The starting design is a nanobody modelled against a helix-turn-helix (HTH) domain-containing protein from Clostridium chauvoei. It sits across a largely hydrophobic patch, using all three CDR loops and part of its framework.

Target sequence: MTGRVLIILRILSDKKIHTLEELSYKSEIPSSTIRRYINSFKDFGVEIESTRGPYGGYILKKFYYM

Starting nanobody: QVQLQESGGGLVQPGGSLRLSCAASGTDFDLVLSGWYRQAPGKERELVASILSGVLTHYAESVEGRFTISRDNVKNTLYLQMNSLKPEDTAMYYCRDMFTTSWGQGTQVTVSS

This is the structural model for those sequences.
């Protein structure tokens, strides 16, 4: 349920670039849903960069702890 | 569909404190990600603080160390504790969660001597 969002964040937590296809495959979440999650993360201050190209994808840059 | 209502604003002196509340109506908070935004007159709305999974927080640089975001799962309420308030914190404050699509009326915070 809400754990699907946490799965995406866990994959991204290695701070490496992950393609949308890779994220979808590993999480079993549709690509369109993942895009929506990523956009919401960015809106709330989670630093994720998007890159284009055959080796592009998403990389988590920064999220702070208290 | 979740509707959120802000409260707890008011007029305070510089250095004072306020605690804002964000109550859900209609349904439980099903929150992985939620936060507080503010908008001062003539400025764009900006993120103030966010909380992920109830534990991981993010703060705007201008409020770090002074504001604390938290959530009470029993009361289904999101809070913003604001300490050491400055005139620059004067704004209308709004809460949102990841799945809310519209803004509430907000709660006014005014810091003035």
């Amino acid at each position: 349920m809400t754990g699907r969002v946490l799965i995406i964040l866990r994959i991204l937590s290695d701070k490496k670039i992950h393609t949308l296809e890779e994220l979808s495959y590993k999480s079993e979440i549709p690509s369109s849903t993942i895009r929506r999650y990523i956009n919401s993360f960015k809106d709330f201050g989670v630093e994720i960069e998007s890159t284009r190209g055959p080796y592009g994808g998403y990389i988590l840059k920064k999220f702070y702890y208290m | 569909q979740v509707q959120l209502q802000e409260s707890g604003g008011g007029l305070v002196q510089p250095g004072g404190s306020l605690r804002l509340s964000c109550a859900a109506s209609g349904t439980d908070f099903d929150l992985v990600l939620s936060g507080w935004y503010r908008q001062a007159p003539g400025k764009e709305r900006e993120l103030v603080a966010s909380i992920l999974s109830g534990v991981l927080t993010h703060y705007a640089e201008s409020v770090e160390g002074r504001f604390t975001i938290s959530r009470d799962n029993v009361k289904n309420t999101l809070y913003l504790q604001m300490n050491s308030l400055k005139p620059e914190d004067t704004a209308m404050y709004y809460c949102r969660d990841m799945f809310t699509t519209s803004w509430g009326q907000g709660t006014q915070v005014t810091v003035s001597s």

Residues are numbered sequentially along each chain, not by an antibody scheme. All structures and binding effects here are predicted, not measured.

The centre of the patch is target Phe44, surrounded by the binder's Leu33, Tyr37, Leu47, Ser50 and Arg96. On one side, CDR2 lies along target Phe63, Tyr64 and Tyr65. On the other, Met98 of CDR3 rests on the helical target residues Val5, Tyr37, Ser40 and Phe41. Each step mutates the binder and is compared with the reference, the best design so far.

Step 1 changes Leu33 to Phe, Ser34 to Tyr, Ser50 to Gly and Asp97 to Val. Leu33 lies against target Phe41 and Phe44, Ser50 hydrogen-bonds to the Phe44 backbone, and the other two graze that residue. The set is instructive because it impairs predicted binding, and it is dropped. No reliable pose emerges, so crowding by the new rings is only a guess.

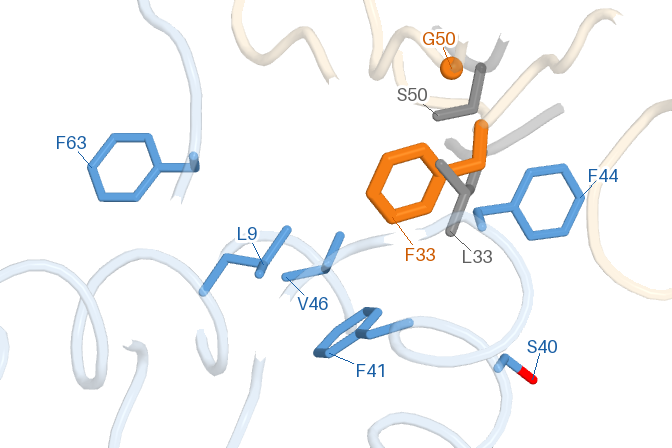
Leu33 to Phe and Ser50 to Gly near target Phe41 and Phe44, with old side chains gray, new ones orange and target residues blue. Dashes in these pictures mark polar contacts in a single prediction; the description keeps to bonds found in a majority of the models.

Step 2 changes Leu33 to Met and Ser50 to Ala, again where CDR1 and CDR2 meet target Phe44. For this variant, the interface is predicted to bind better, and it becomes the reference. Met33 keeps leucine's partners. Ala50 gives up the hydrogen bond and meets target Tyr65, as do binder Leu52 and His58, while binder Thr57 forms a backbone hydrogen bond with target Met66. Although Arg96 leaves target Phe44, a closer fit of CDR2 to the target's tail may explain the gain.

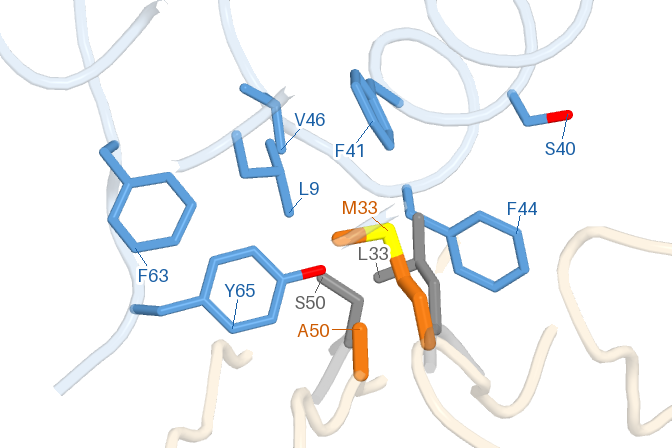
Leu33 to Met and Ser50 to Ala, with target Phe41, Phe44 and Tyr65.

Step 3 changes Ala50 to Asn and Leu56 to Pro. Both old residues touch target Tyr65, and Leu56 also reaches target Met66. The pair renders the binder far less potent in the prediction and is discarded. There is no dependable pose, but proline restricts the backbone and could distort CDR2.

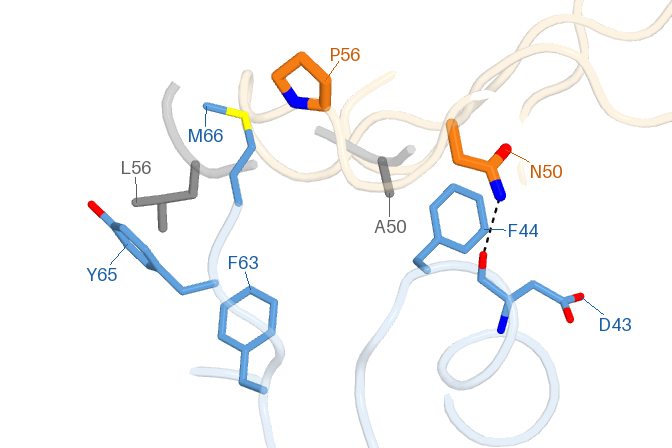
Ala50 to Asn and Leu56 to Pro, with target Phe44, Tyr65 and Met66.

Step 4 changes Ala50 to Asn, His58 to Leu, Met98 to Ile and Phe99 to Asn. Ala50 touches target Tyr65, and His58 target Tyr64 and Tyr65. Met98 sits on the helices with a backbone hydrogen bond to target Ser40, and Phe99 covers target Met1, Val5 and Tyr37. Carrying all four, the binder forms a far stronger predicted interaction and becomes the reference.

Asn50 now spans target Phe44 and Tyr65, and Leu58 keeps both tyrosines. Ile98 adds target Phe44 and moves its hydrogen bond to target Arg36, while Asn99 hydrogen-bonds to target Tyr37. Elsewhere, Met33 reaches target Val5 and Leu9, and Arg96 forms a salt bridge with target Asp43, though binder Val32, Leu47 and Leu56 lose some packing. A fuller hydrophobic centre with polar partners at its edge probably helps, but no single mutation can take the credit. Asn50's presence here points to proline as the problem in step 3.

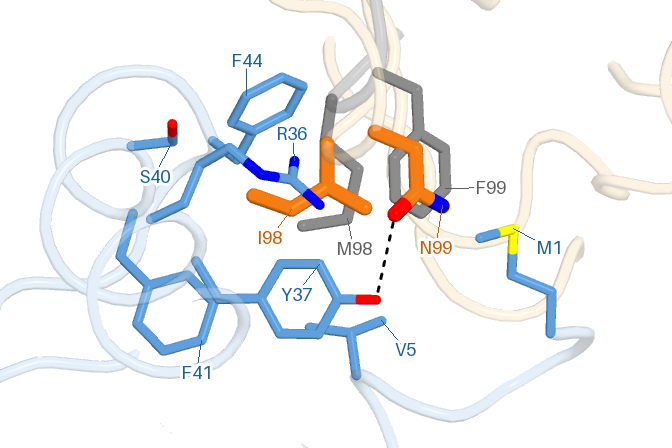
Met98 to Ile and Phe99 to Asn, with target Val5, Arg36, Tyr37 and Phe44.

Step 5 changes Asp28 to Arg, Asn50 to Gln, Ile51 to Thr and Asn99 to Ser. Asp28 and Ile51 are marginal to the interface, whereas Asn50 spans target Phe44 and Tyr65 and Asn99 bonds to target Tyr37. The combination merits attention because it severely impairs predicted binding, and it is set aside. Without a trustworthy pose, we can only suspect that length matters at the asparagines.

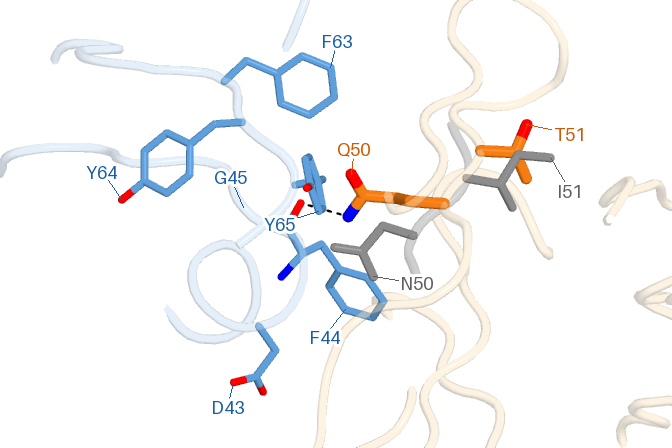
Asn50 to Gln and Ile51 to Thr, with target Phe44 and Tyr65.

Step 6 changes Asp28 to Pro, Met33 to Leu, Gly35 to Arg and Leu52 to Met. Asp28 and Gly35 hardly touch the target, while Met33 and Leu52 meet over target Leu9. For this variant, the modelled interface binds far worse, so the reference stays. No convincing pose is found. Arginine may not fit where glycine lay beside target Phe44.

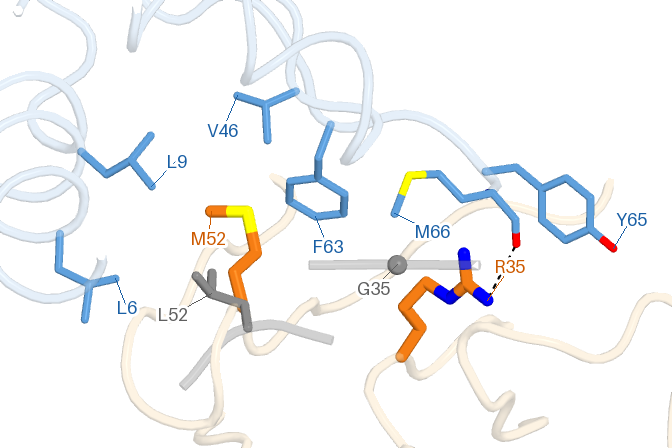
Leu52 to Met and Gly35 to Arg, with target Leu6, Leu9, Phe63 and Tyr65.

Step 7 changes Leu56 to Pro and Asp97 to Glu. Leu56 rests on target Phe63 and Tyr65, and Asp97 brushes target Phe44. The pair renders the binder much less potent by prediction and is rejected. Glu97 remains marginal, but Pro56 only skims target Tyr65. Binder Asn50 and Leu58 lose that ring although Thr57 gains it, and Met33 loses target Leu9. Leu56 seems to brace its neighbours' packing.

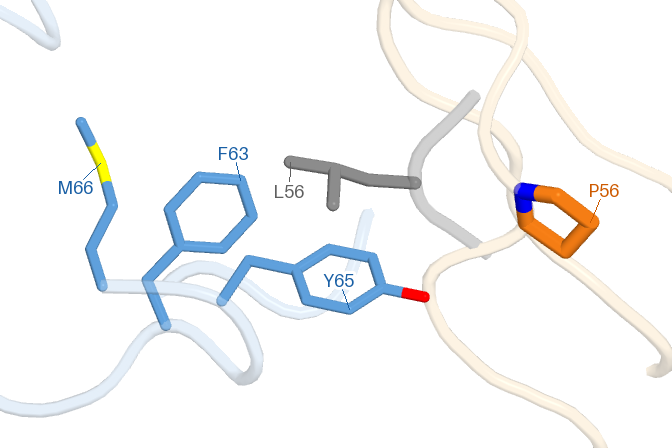
Leu56 to Pro, with target Phe63, Tyr65 and Met66.

Step 8 changes Val32 to Leu and Ser53 to Asp. Val32 contacts target Leu6, which Ser53 just reaches. With both mutations, the predicted interaction is weaker than the reference's, and neither is kept. Leu32 adds target Gly3 and Val5, and Asp53 settles on target Leu6, but Ile98 loses target Val5. Added contact need not help, and a charge against leucine may be costly.

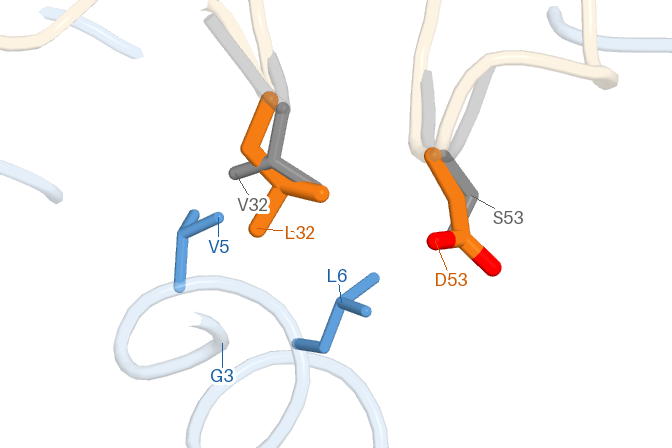
Val32 to Leu and Ser53 to Asp, with target Gly3, Val5 and Leu6.

Step 9 changes Gly35 to Arg, Leu52 to Phe, Leu58 to Gly and Ile98 to Leu. Gly35 borders target Phe44, the leucines flank target Tyr65, and Ile98 sits on the helices. This set deserves a look because it greatly impairs predicted binding, and it goes no further. The pose is unresolved, and added bulk or lost packing could each be responsible.

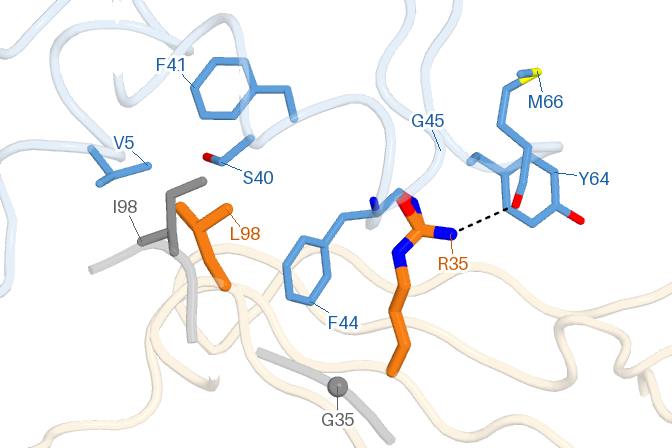
Ile98 to Leu and Gly35 to Arg, with target Val5, Phe41 and Phe44.

Step 10 changes Asn50 to Ser and Leu56 to Gly, both at residues touching target Tyr65. For this variant, the interface is expected to bind far worse, and the reference holds. Ser50 regains its hydrogen bond to target Phe44, and binder Val55 picks up target Phe63. However, Gly56 makes little contact, Thr57 loses its bond to target Met66, and Met33 and Leu52 leave target Leu9. The restored bond apparently cannot pay for a loosened CDR2.

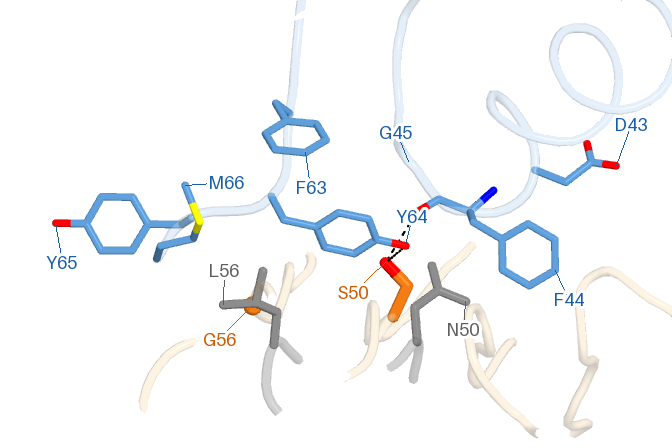
Asn50 to Ser and Leu56 to Gly, with target Phe44, Phe63, Tyr65 and Met66.

Step 11 changes Asp28 to Val and Ser34 to Gly. Asp28 skims target Met1 and Thr2, and Ser34 skims target Phe44. The pair renders the binder less potent in the model and is not retained. Val28 makes no lasting contact, Gly34 stays marginal, and Val32 gains target Val5. These contacts do not explain the loss.

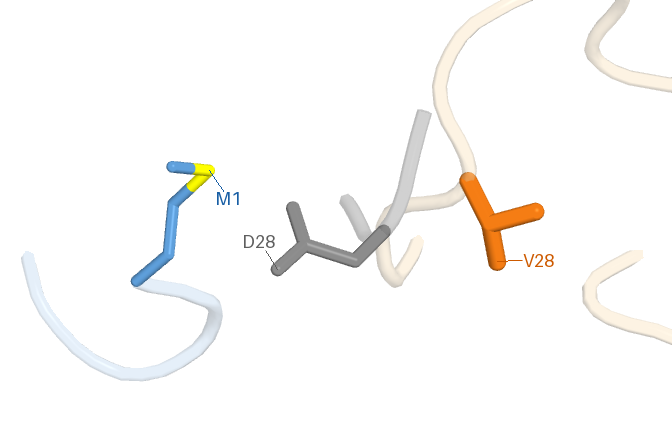
Asp28 to Val, with target Met1.

Step 12 changes Leu56 to Val and Asn99 to Leu. Leu56 covers target Phe63 and Tyr65, and Asn99 bonds to target Tyr37. Carrying these, the binder forms a much weaker predicted interaction, so both are dropped. Val56 has no stable contact, and Leu99 trades the hydrogen bond for target Met1. Binder Val32 and Leu47 gain packing, while Met33 and Asn50 lose some. Valine is hydrophobic but probably too short here.

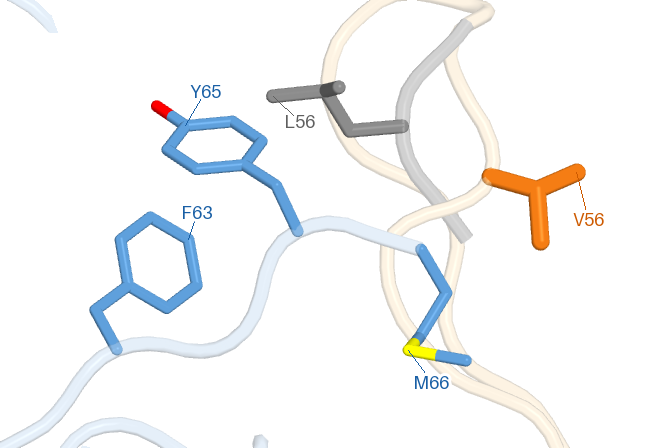
Leu56 to Val, with target Phe63, Tyr65 and Met66.

Step 13 changes Met33 to Gly, Ser53 to His, Asp97 to Asn and Asn99 to Gln. Met33 lies among target Val5, Leu9, Phe41 and Phe44, Asn99 bonds to target Tyr37, and the others are peripheral. The set is informative because it sharply impairs predicted binding, and it is discarded. No credible pose results, though removing methionine would plausibly hollow out the hydrophobic centre.

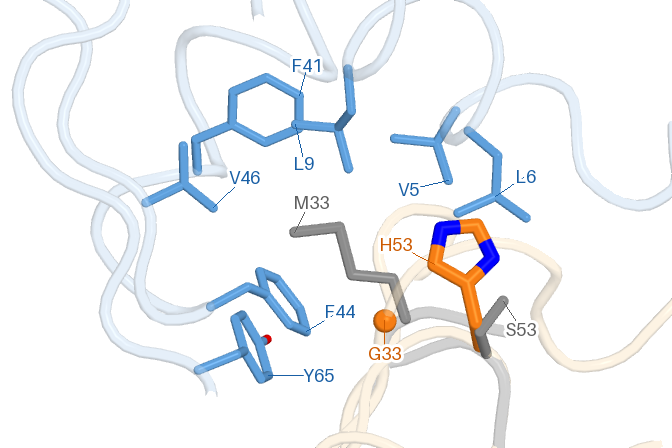
Met33 to Gly and Ser53 to His, laid onto the reference pose, with target Val5, Leu6, Leu9 and Phe41.

Step 14 changes Thr57 to Ile, Leu58 to Val, Asp97 to Trp and Ile98 to Thr. Thr57 and Leu58 hold the target's tail, Asp97 grazes target Phe44, and Ile98 covers the helices. For this variant, the computed interface binds far worse, and the reference remains. The pose is uncertain, but smaller, polar threonine seems ill suited to isoleucine's largely hydrophobic site.

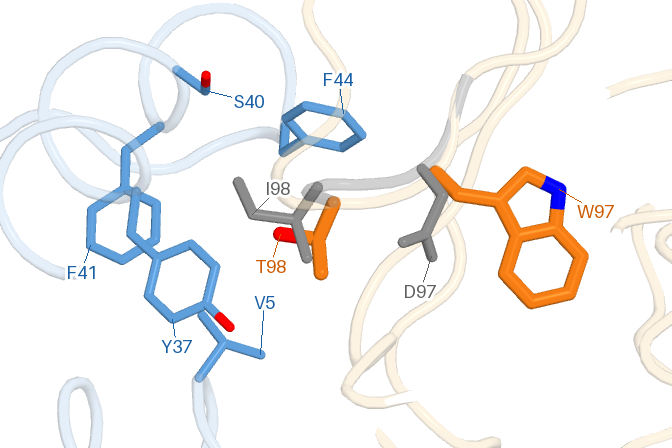
Ile98 to Thr and Asp97 to Trp, laid onto the reference pose, with target Tyr37, Phe41 and Phe44.

Step 15 changes Asp30 to Asn and Ser34 to Phe. Asp30 contacts target Thr2, and Ser34 lightly touches target Phe44. The pair renders the binder far less potent by prediction and is rejected. No reliable pose forms. As with tyrosine in step 1, a ring at position 34 may be too bulky.

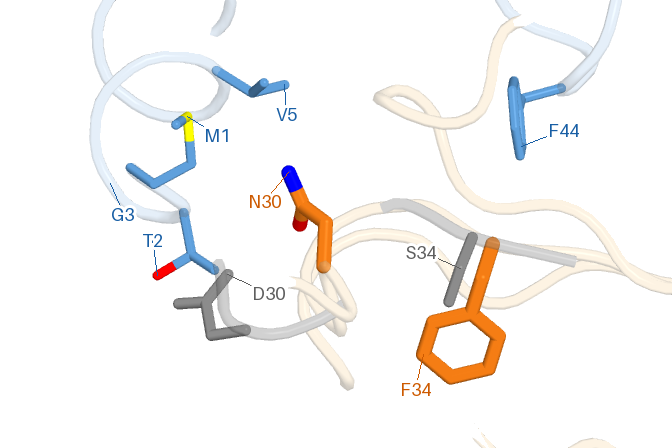
Asp30 to Asn and Ser34 to Phe, with target Thr2 and Phe44.

Step 16 changes Met33 to Leu, Ser34 to Ala, Asn50 to Ser and Leu56 to Gly. The first three adjoin target Phe44, and Leu56 lies on target Phe63 and Tyr65. With these, the predicted interaction is far weaker than the reference's, and none is kept. Leu33 exchanges target Leu9 for Val46, Ala34 stays marginal, and Asp30 loses target Thr2. As in step 10, Ser50 bonds to target Phe44 while Gly56 lets go, suggesting the same weakness.

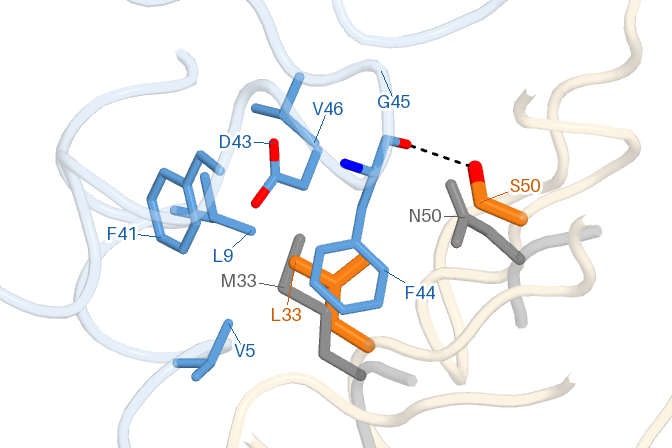
Met33 to Leu and Asn50 to Ser, with target Leu9, Phe41, Phe44 and Val46.

Step 17 changes Asp28 to Ile, Ser34 to Val, Asn50 to Tyr and Asp97 to Ile. Only Asn50, between target Phe44 and Tyr65, makes substantial contact. The set is worth examining because it badly impairs predicted binding, and it is dropped. Tyrosine may overfill that gap, but there is no dependable pose to check.

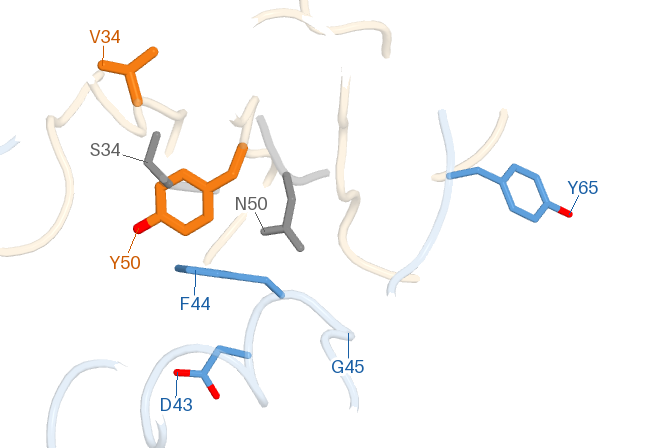
Asn50 to Tyr and Ser34 to Val, with target Phe44 and Tyr65.

Step 18 changes Gly35 to Glu and Ile98 to Thr. Gly35 just reaches target Phe44, while Ile98 packs against it and the nearby helices. For this variant, the interface is predicted to bind far worse, so the reference stands. No convincing pose appears. Both mutations bring polarity to the hydrophobic centre, and either could be the cause.

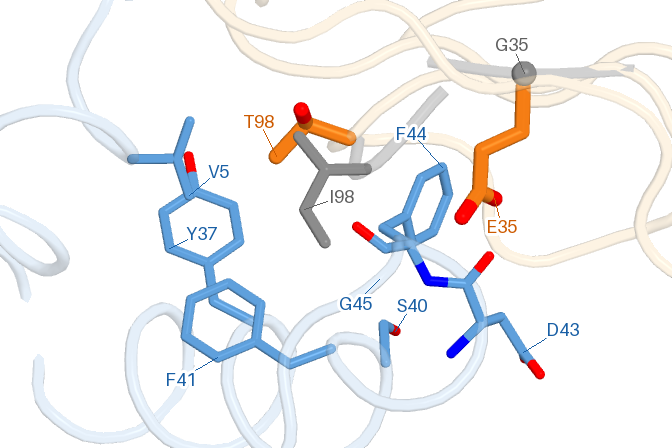
Ile98 to Thr and Gly35 to Glu, laid onto the reference pose, with target Phe41, Asp43 and Phe44.

The best design is that of step 4, which differs from the start by Leu33 to Met, Ser50 to Asn, His58 to Leu, Met98 to Ile and Phe99 to Asn. It is predicted to bind far better than the start, with moderate confidence in the modelled interface.

Final nanobody: QVQLQESGGGLVQPGGSLRLSCAASGTDFDLVMSGWYRQAPGKERELVANILSGVLTLYAESVEGRFTISRDNVKNTLYLQMNSLKPEDTAMYYCRDINTTSWGQGTQVTVSS

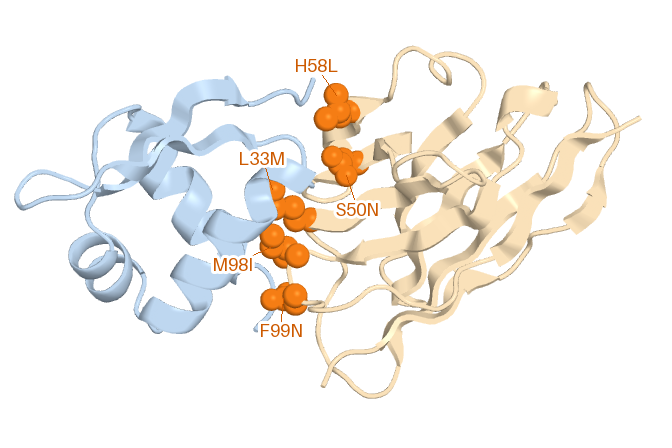
The whole final complex, with the target pale blue, the binder pale orange and side chains that differ from the start as orange spheres.

For this target, the predictions favor aliphatic side chains over the hydrophobic patch: binder Met33 and Ile98 on target Val5, Phe41 and Phe44, and binder Leu52, Leu56 and Leu58 around target Tyr65. They favor a modestly sized residue at binder position 50, with asparagine in the best design. At the rim they favor matched polar groups: binder Asn99 with target Tyr37, binder Arg96 and Tyr37 with target Asp43, and the binder's Thr57 backbone with target Met66.

The predictions disfavor shortening Leu56 or replacing it with proline, and likewise rings at binder position 34, charges at 35, threonine at 98 and loss of the Met33 side chain. Because the mutations always came in groups, these preferences remain inferences, best supported at Leu56.